Biochemist: The target is a PqqA binding protein from Gammaproteobacteria: MTLTVPKMNPLFRLQFEKAQGCFVLLYPEGMVKLNESAAEILQLVDGSASVDEIHKQLQHKFPQAGDIRHDIEEFLLVAQEKRWISYV

The starting nanobody, numbered sequentially along its chain, is: QVQLQESGGGTVQPGGSLKLSCSAAPETFSSFLLIGWFRQAPGQEREFVAGIYWRSGRTYYADSVKGRFTISRDNAMNAVYLQMNSVKAEDTAVYYCAADELSPFSRGAEEFDYWGQGTQVTVSS

The two are predicted to dock like this:
């Protein structure tokens, strides 16, 4: 799967916002507030980790969540559609 | 702003069937990651019933409804449905449609951003 390593779109920057108590995506015209699950995924999107590696790390961190592979893939499809990420 | 609206609630006998519908406006459901049904019985906390990822059609069910309820979607009608079969007295509740853009592995009510007004389902003889 050659489209298996996601990276952040350079126009978006993931940042923790102390005033909001959550992660946000900053971009030139504003920001998007992220819930905890979305932030967990995007923190691992570094242009180096594959989706398989991201899945393994998150499954280890959240062992009681059940199989989250498809949840991660669904989120990444939405993130790509919103142009937050692309693939190496 | 997105508005969710449920329909199809009513009274049904034990063992009977009922189909709930949820619509979204002005946006379509394609704007969301996960659409779900929750329910709240008197004196209880709101609980997850079923969910569907709009794009893939992948579904999830609470154990208490597995094999009896089916969630589905219709792209052409821009609708989400909950088919309730073999209903029991404990299924009596207000049923809510809910939608979420960003919570990939949460099924808790606190992770859903958009809610309908609810539709009453009453199972009685």
């Amino acid at each position: 799967m050659t489209l298996t390593v996601p990276k952040m779109n350079p126009l978006f920057r993931l940042q923790f916002e102390k005033a909001q108590g959550c992660f946000v995506l900053l971009y030139p015209e504003g920001m998007v507030k992220l819930n905890e699950s979305a932030a967990e995924i995007l923190q691992l999107v570094d242009g180096s980790a594959s989706v398989d590696e991201i899945h393994k790390q998150l499954q280890h961190k959240f062992p009681q969540a059940g199989d989250i592979r498809h949840d991660i893939e669904e989120f990444l499809l939405v993130a790509q559609e919103k142009r937050w990420i692309s693939y190496v | 702003q997105v508005q969710l609206q449920e329909s199809g609630g009513g009274t049904v006998q034990p063992g009977g069937s009922l189909k709930l519908s949820c619509s979204a406006a002005p946006e379509t459901f394609s704007s969301f990651l996960l659409i779900g049904w929750f329910r709240q019985a008197p004196g209880q906390e709101r609980e997850f019933v079923a969910g569907i990822y709009w794009r893939s059609g992948r579904t999830y069910y609470a154990d208490s409804v597995k094999g009896r309820f089916t969630i589905s979607r219709d792209n052409a009608m821009n609708a989400v449905y909950l088919q309730m079969n073999s209903v029991k007295a404990e299924d009596t509740a207000v049923y809510y449609c809910a939608a979420d853009e960003l919570s990939p592995f949460s099924r808790g009510a606190e992770e859903f951003d958009y809610w309908g007004q609810g539709t009453q389902v009453t199972v009685s003889s």

Every structure and binding verdict here comes from computation, not experiment.

Could L102N, in the nanobody's CDR3, cost it some predicted grip?

Structural biologist: The starting design has no reliable pose, so Leu102's partners are unknown. The predicted grip stays about the same. The mutant has no reliable pose either, and the baseline stands.

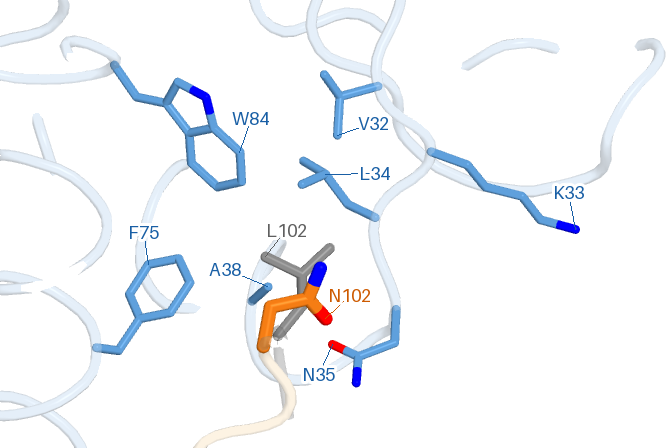
L102N near target Leu34, Phe75 and Trp84, with the old side chain gray, the new one orange and target residues blue. Here and below, any dashes link polar atoms that lie close in one sampled model; the description keeps to bonds found in a majority of the models.

Biochemist: Are L33A in CDR1 and S56T in CDR2, again without known partners, expected to enhance or reduce affinity?

Structural biologist: Expected to enhance it greatly, and both enter the baseline. Thr56 hydrogen-bonds to the target's helical Glu74, while Ala33 makes no steady contact. Either mutation could be responsible.

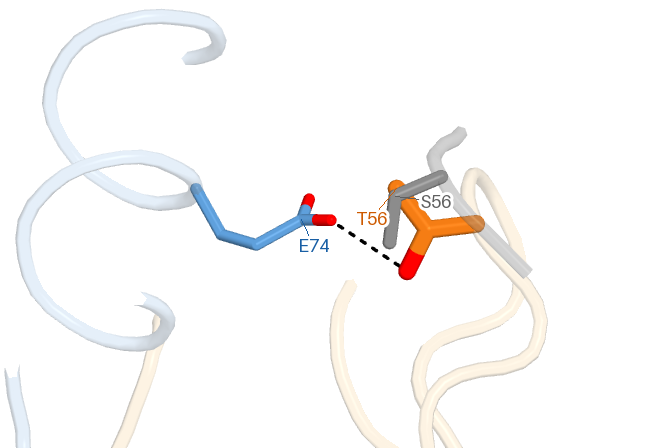
S56T beside target Glu74.

Biochemist: Tyr53 in CDR2 lies against target Asp71 and Glu74, hydrogen-bonding to Asp71. Does Y53G weaken or strengthen the modelled grip?

Structural biologist: It weakens it sharply. Gly53 only grazes Glu74. The binder's Thr56 and Ser103 gain contacts with that glutamate, but apparently too little to replace the ring here.

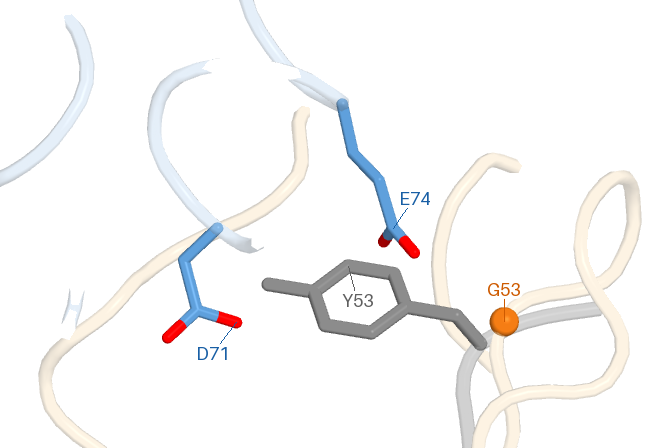
Y53G with target Asp71 and Glu74.

Biochemist: Would S31F, R58Y and S106G together mature affinity in the prediction?

Structural biologist: Ser31 has no steady partner, Arg58 rests on target His70, and Ser106 brushes target Ser37. Yes, predicted affinity improves, and all three are kept. Tyr58 stays on His70, while Phe31 and Gly106 hold nothing steadily. The binder's Arg55 gains contacts with target Glu74 and Val78, as its Asp100 and Glu111 release target Asn35. A shift toward the helix may help, but no single mutation can be credited.

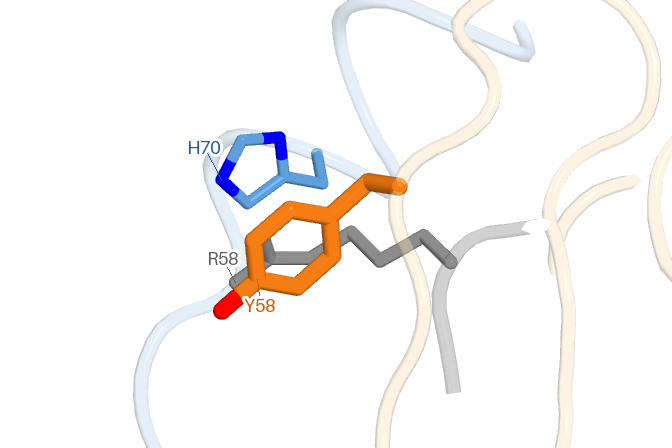
R58Y against target His70.

Biochemist: Would Y53W with S103A bind any differently from this baseline?

Structural biologist: Both old residues hydrogen-bond to target Asp71 and touch Glu74; Tyr53 also meets His70, and Ser103 meets Phe75. Yes, predicted binding is much weaker. Both replacements still touch the two acids, and Ala103's backbone bonds to target Ser37, but the hydrogen bonds to Asp71 vanish, a plausible cost of removing both hydroxyls.

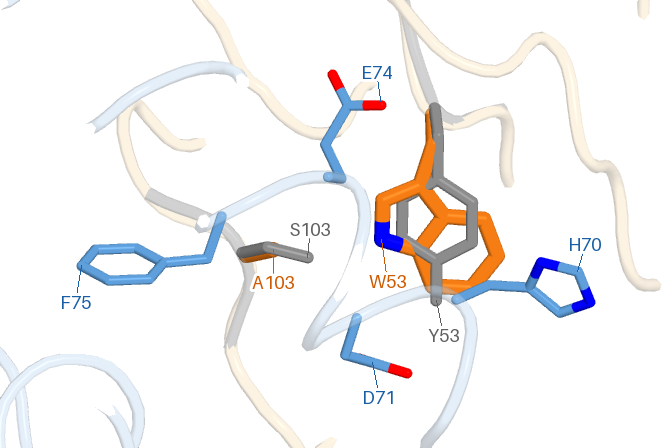
S103A and Y53W with target His70, Asp71, Glu74 and Phe75.

Biochemist: Are A33W, E101W and F105Y a predicted gain, loss or neutral?

Structural biologist: Ala33 skims target Glu74 and Val78, and Glu101 skims Val78. Phe105 nestles among target residues including Ile41, Phe62, Ile68 and Ile72. A large predicted loss, leaving no dependable pose. A hydroxyl may suit that greasy pocket poorly, or the tryptophans may crowd the interface.

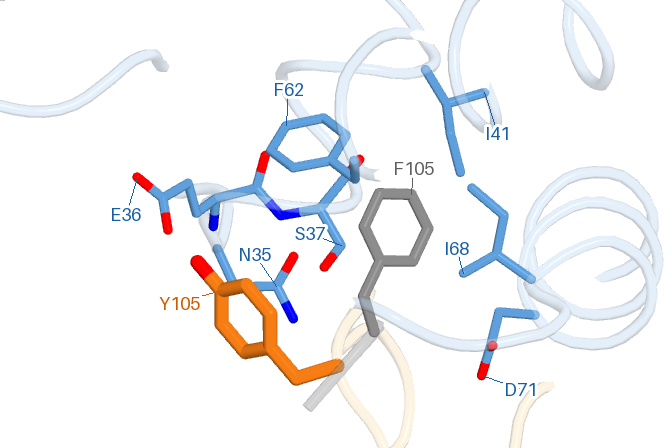
F105Y laid onto the earlier design's pose, near target Ile41, Phe62 and Ile68.

Biochemist: Could Y53E, Y58W and P104E loosen the modelled grip?

Structural biologist: Tyr53 contacts target His70, Asp71 and Glu74, Tyr58 contacts His70, and Pro104 grazes Asn35, Ser37 and Asp71. Yes, it loosens drastically, and no pose can be trusted. Repulsion between the new glutamates and the acidic helix is one possibility.

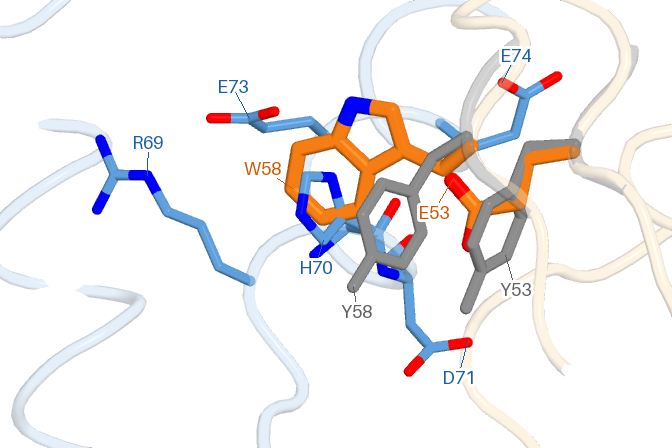
Y53E and Y58W laid onto the earlier design's pose, near target His70, Asp71 and Glu74.

Biochemist: Should A33L, Y58R and D100G enhance or reduce predicted affinity?

Structural biologist: Ala33 and Asp100 touch the target only lightly, the latter at Asn35, and Tyr58 leans on His70. Expected to reduce it greatly. Two earlier mutations are undone here, but without a reliable pose, contacts cannot identify the cause.

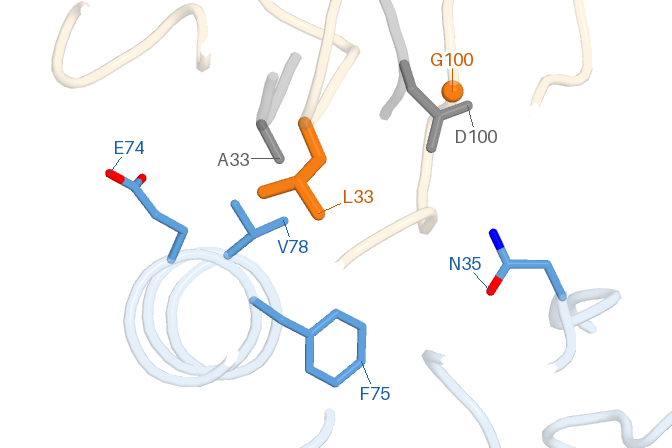
A33L and D100G with target Asn35, Glu74, Phe75 and Val78.

Biochemist: Arg107 in CDR3 forms a salt bridge with target Asp71. Does R107E, with Y58F at the His70 contact, weaken or strengthen the computed grip?

Structural biologist: It weakens it. Phe58 keeps the contact, whereas Glu107 finds no steady partner. Charge reversal is the likelier cause, though it is not isolated.

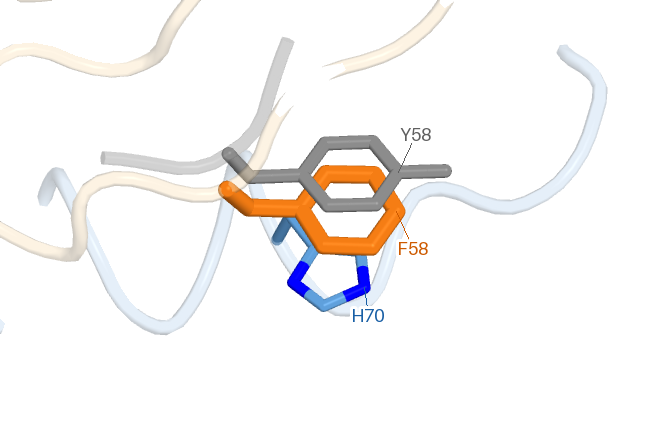
Y58F against target His70.

Biochemist: Would Y53R, replacing the ring against target His70, Asp71 and Glu74, be affinity-maturing?

Structural biologist: No, predicted affinity erodes badly. Arg53 forms salt bridges with both acids, and new polar contacts appear elsewhere, but the binder's Arg55 loses its backbone bond to Glu74 and its packing on Glu74 and Val78. The new arginine may unseat a more useful neighbour.

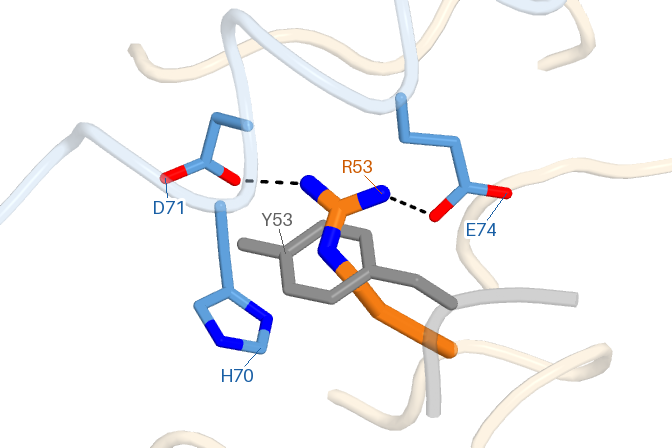
Y53R with target His70, Asp71 and Glu74.

Biochemist: Would R55S change predicted binding?

Structural biologist: Arg55 stretches along target Glu74, Leu77, Val78 and Glu81, pairing with both glutamates. Yes, modelled binding is far weaker. Ser55 hydrogen-bonds to Glu74 but loses the packing and salt bridges, suggesting that length and charge matter.

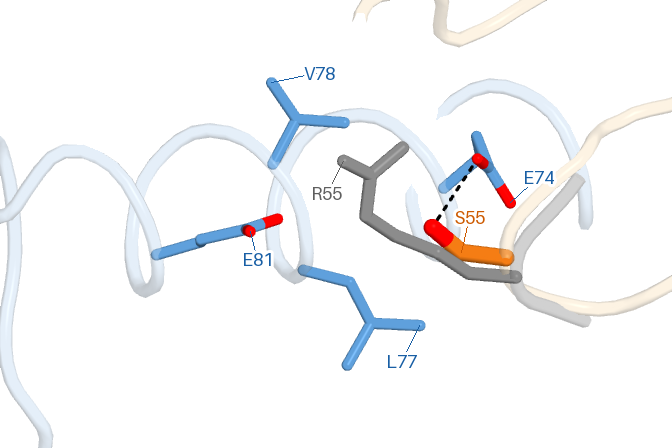
R55S with target Glu74, Leu77, Val78 and Glu81.

Biochemist: And Y53G on the present baseline, where Tyr53 touches target His70, Asp71 and Glu74: gain, loss or neutral?

Structural biologist: A predicted gain, and it joins the baseline. Gly53 hardly contacts anything, but the binder's Thr56 settles onto target Glu73 and Glu74, and its Tyr60 bonds to Asp71's backbone, while Ser103 gives up some contacts. Removing the ring may let CDR2 reseat. The same mutation hurt before S31F, R58Y and S106G, so its effect depends on the background.

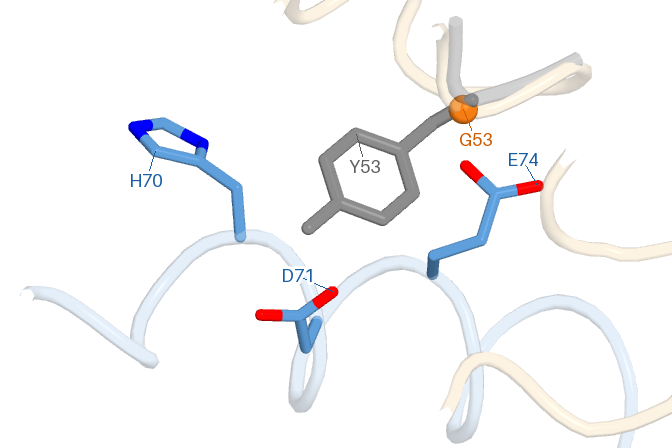
Y53G with target His70, Asp71 and Glu74.

Biochemist: Could G53R, R55Y and L102F cost some predicted grip?

Structural biologist: Gly53 grazes target Glu74, Arg55 pairs with Glu74 and Glu81, and Leu102 sits against Leu34, Asn35, Ala38, Phe75 and Trp84. Yes, the modelled grip falls steeply, with no credible pose. Losing Arg55 is a suspect, but the mutations cannot be separated.

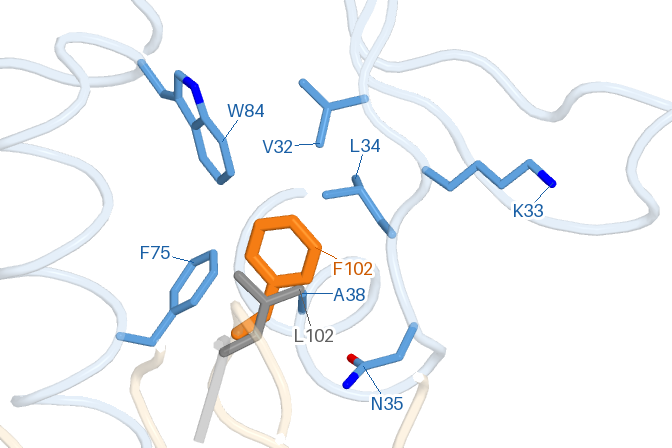
L102F near target Leu34, Ala38, Phe75 and Trp84.

Biochemist: Are A33F, S103K and P104L expected to enhance or reduce affinity?

Structural biologist: Ser103 hydrogen-bonds to target Asp71 and touches Glu74, while Ala33 and Pro104 make only glancing contacts. Expected to reduce it greatly. Phe33 reaches target Asp71, Glu74 and Phe75, and Leu104 meets Ser37, but Lys103 merely brushes Asn35, and the binder's Tyr60 loses contacts with Asp71. The added bulk probably disturbs the fit.

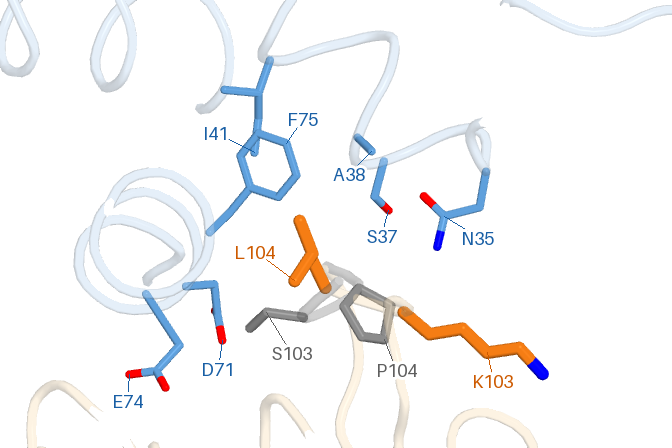
P104L and S103K near target Asn35, Ser37, Asp71 and Glu74.

Biochemist: Asp100 now hydrogen-bonds to Asn35 in a target loop. Does D100F weaken or strengthen the modelled grip?

Structural biologist: It weakens it considerably. Phe100 rests on Asn35, but the binder's Arg55 loses its salt bridge to Glu74, and Tyr60 its bond to Asp71's backbone. The ring may nudge CDR2 out of place.

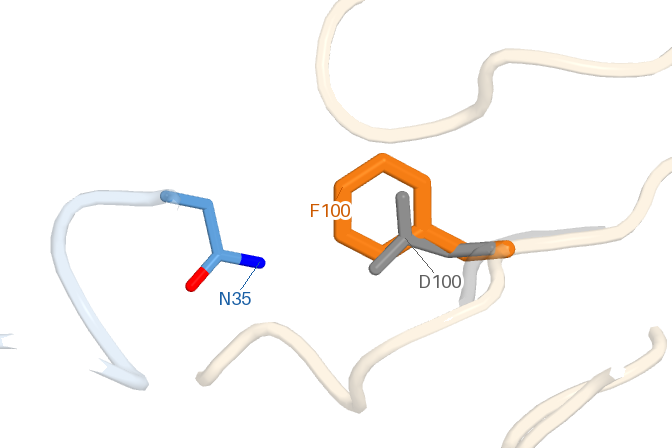
D100F beside target Asn35.

Biochemist: Would D100N, at that same hydrogen bond, mature affinity?

Structural biologist: No, predicted affinity stays about flat, and Asp100 remains. Asn100 has no steady partner, though the binder's Leu102 backbone now bonds to Asn35. The aspartate's bond seems dispensable, so phenylalanine's problem is more likely bulk.

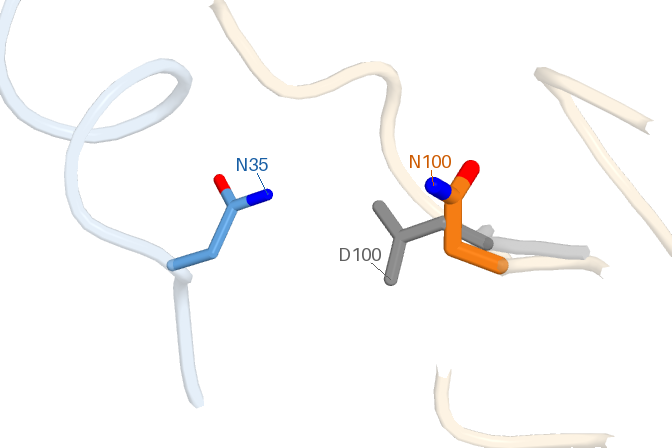
D100N beside target Asn35.

Biochemist: Would G53R, Y58M and S103P bind differently from the baseline?

Structural biologist: The old residues contact target Glu74, His70 and the Asp71–Glu74 pair, respectively. Yes, predicted binding is much weaker. Arg53 bridges both acids and Pro103 touches Glu74, Phe75 and Val78, but Met58 leaves His70, and the binder's Trp54 and Arg55 lose their backbone bonds to Glu74. That echoes Y53R, though any of the three may contribute.

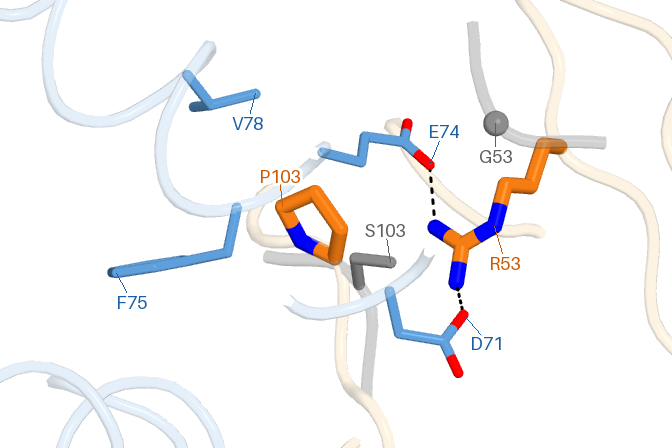
S103P and G53R with target Asp71, Glu74, Phe75 and Val78.

Biochemist: Which design is best overall, and what does this target want?

Structural biologist: The best carries S31F, L33A, Y53G, S56T, R58Y and S106G, with a confident modelled interface and far better predicted binding than the start: QVQLQESGGGTVQPGGSLKLSCSAAPETFSFFALIGWFRQAPGQEREFVAGIGWRTGYTYYADSVKGRFTISRDNAMNAVYLQMNSVKAEDTAVYYCAADELSPFGRGAEEFDYWGQGTQVTVSS

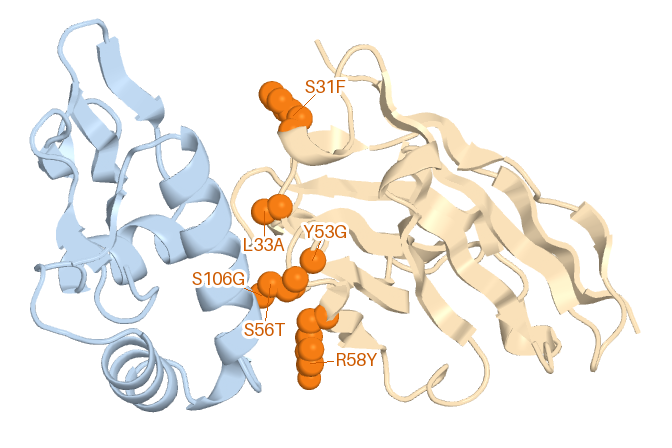
The final complex, with the target pale blue, the binder pale orange and side chains that differ from the start as orange spheres.

Structural biologist: The predictions favor a binder that clasps the target's acidic helix. Target Glu74 takes backbone hydrogen bonds from binder Trp54, Arg55 and Thr56, with Arg55's long, positive side chain also reaching Glu81. Target Asp71 is met by the hydroxyls of Tyr60 and Ser103 and the charge of Arg107, and His70 by an aromatic ring at binder position 58. In CDR3, Leu102 and Phe105 cover hydrophobic patches, around target Trp84 and Ile41 respectively, though neither is varied alone in a reliably posed design.

On the binder, they favor glycine at 53 in this background, and aspartate or asparagine at 100. They disfavor shortening Arg55, arginine at 53 and a ring at 100. Combined mutations also argue, less firmly, against acids facing the helix and bulk at 33 or 103. New salt bridges appear not to pay when they displace the existing hold on target Glu74.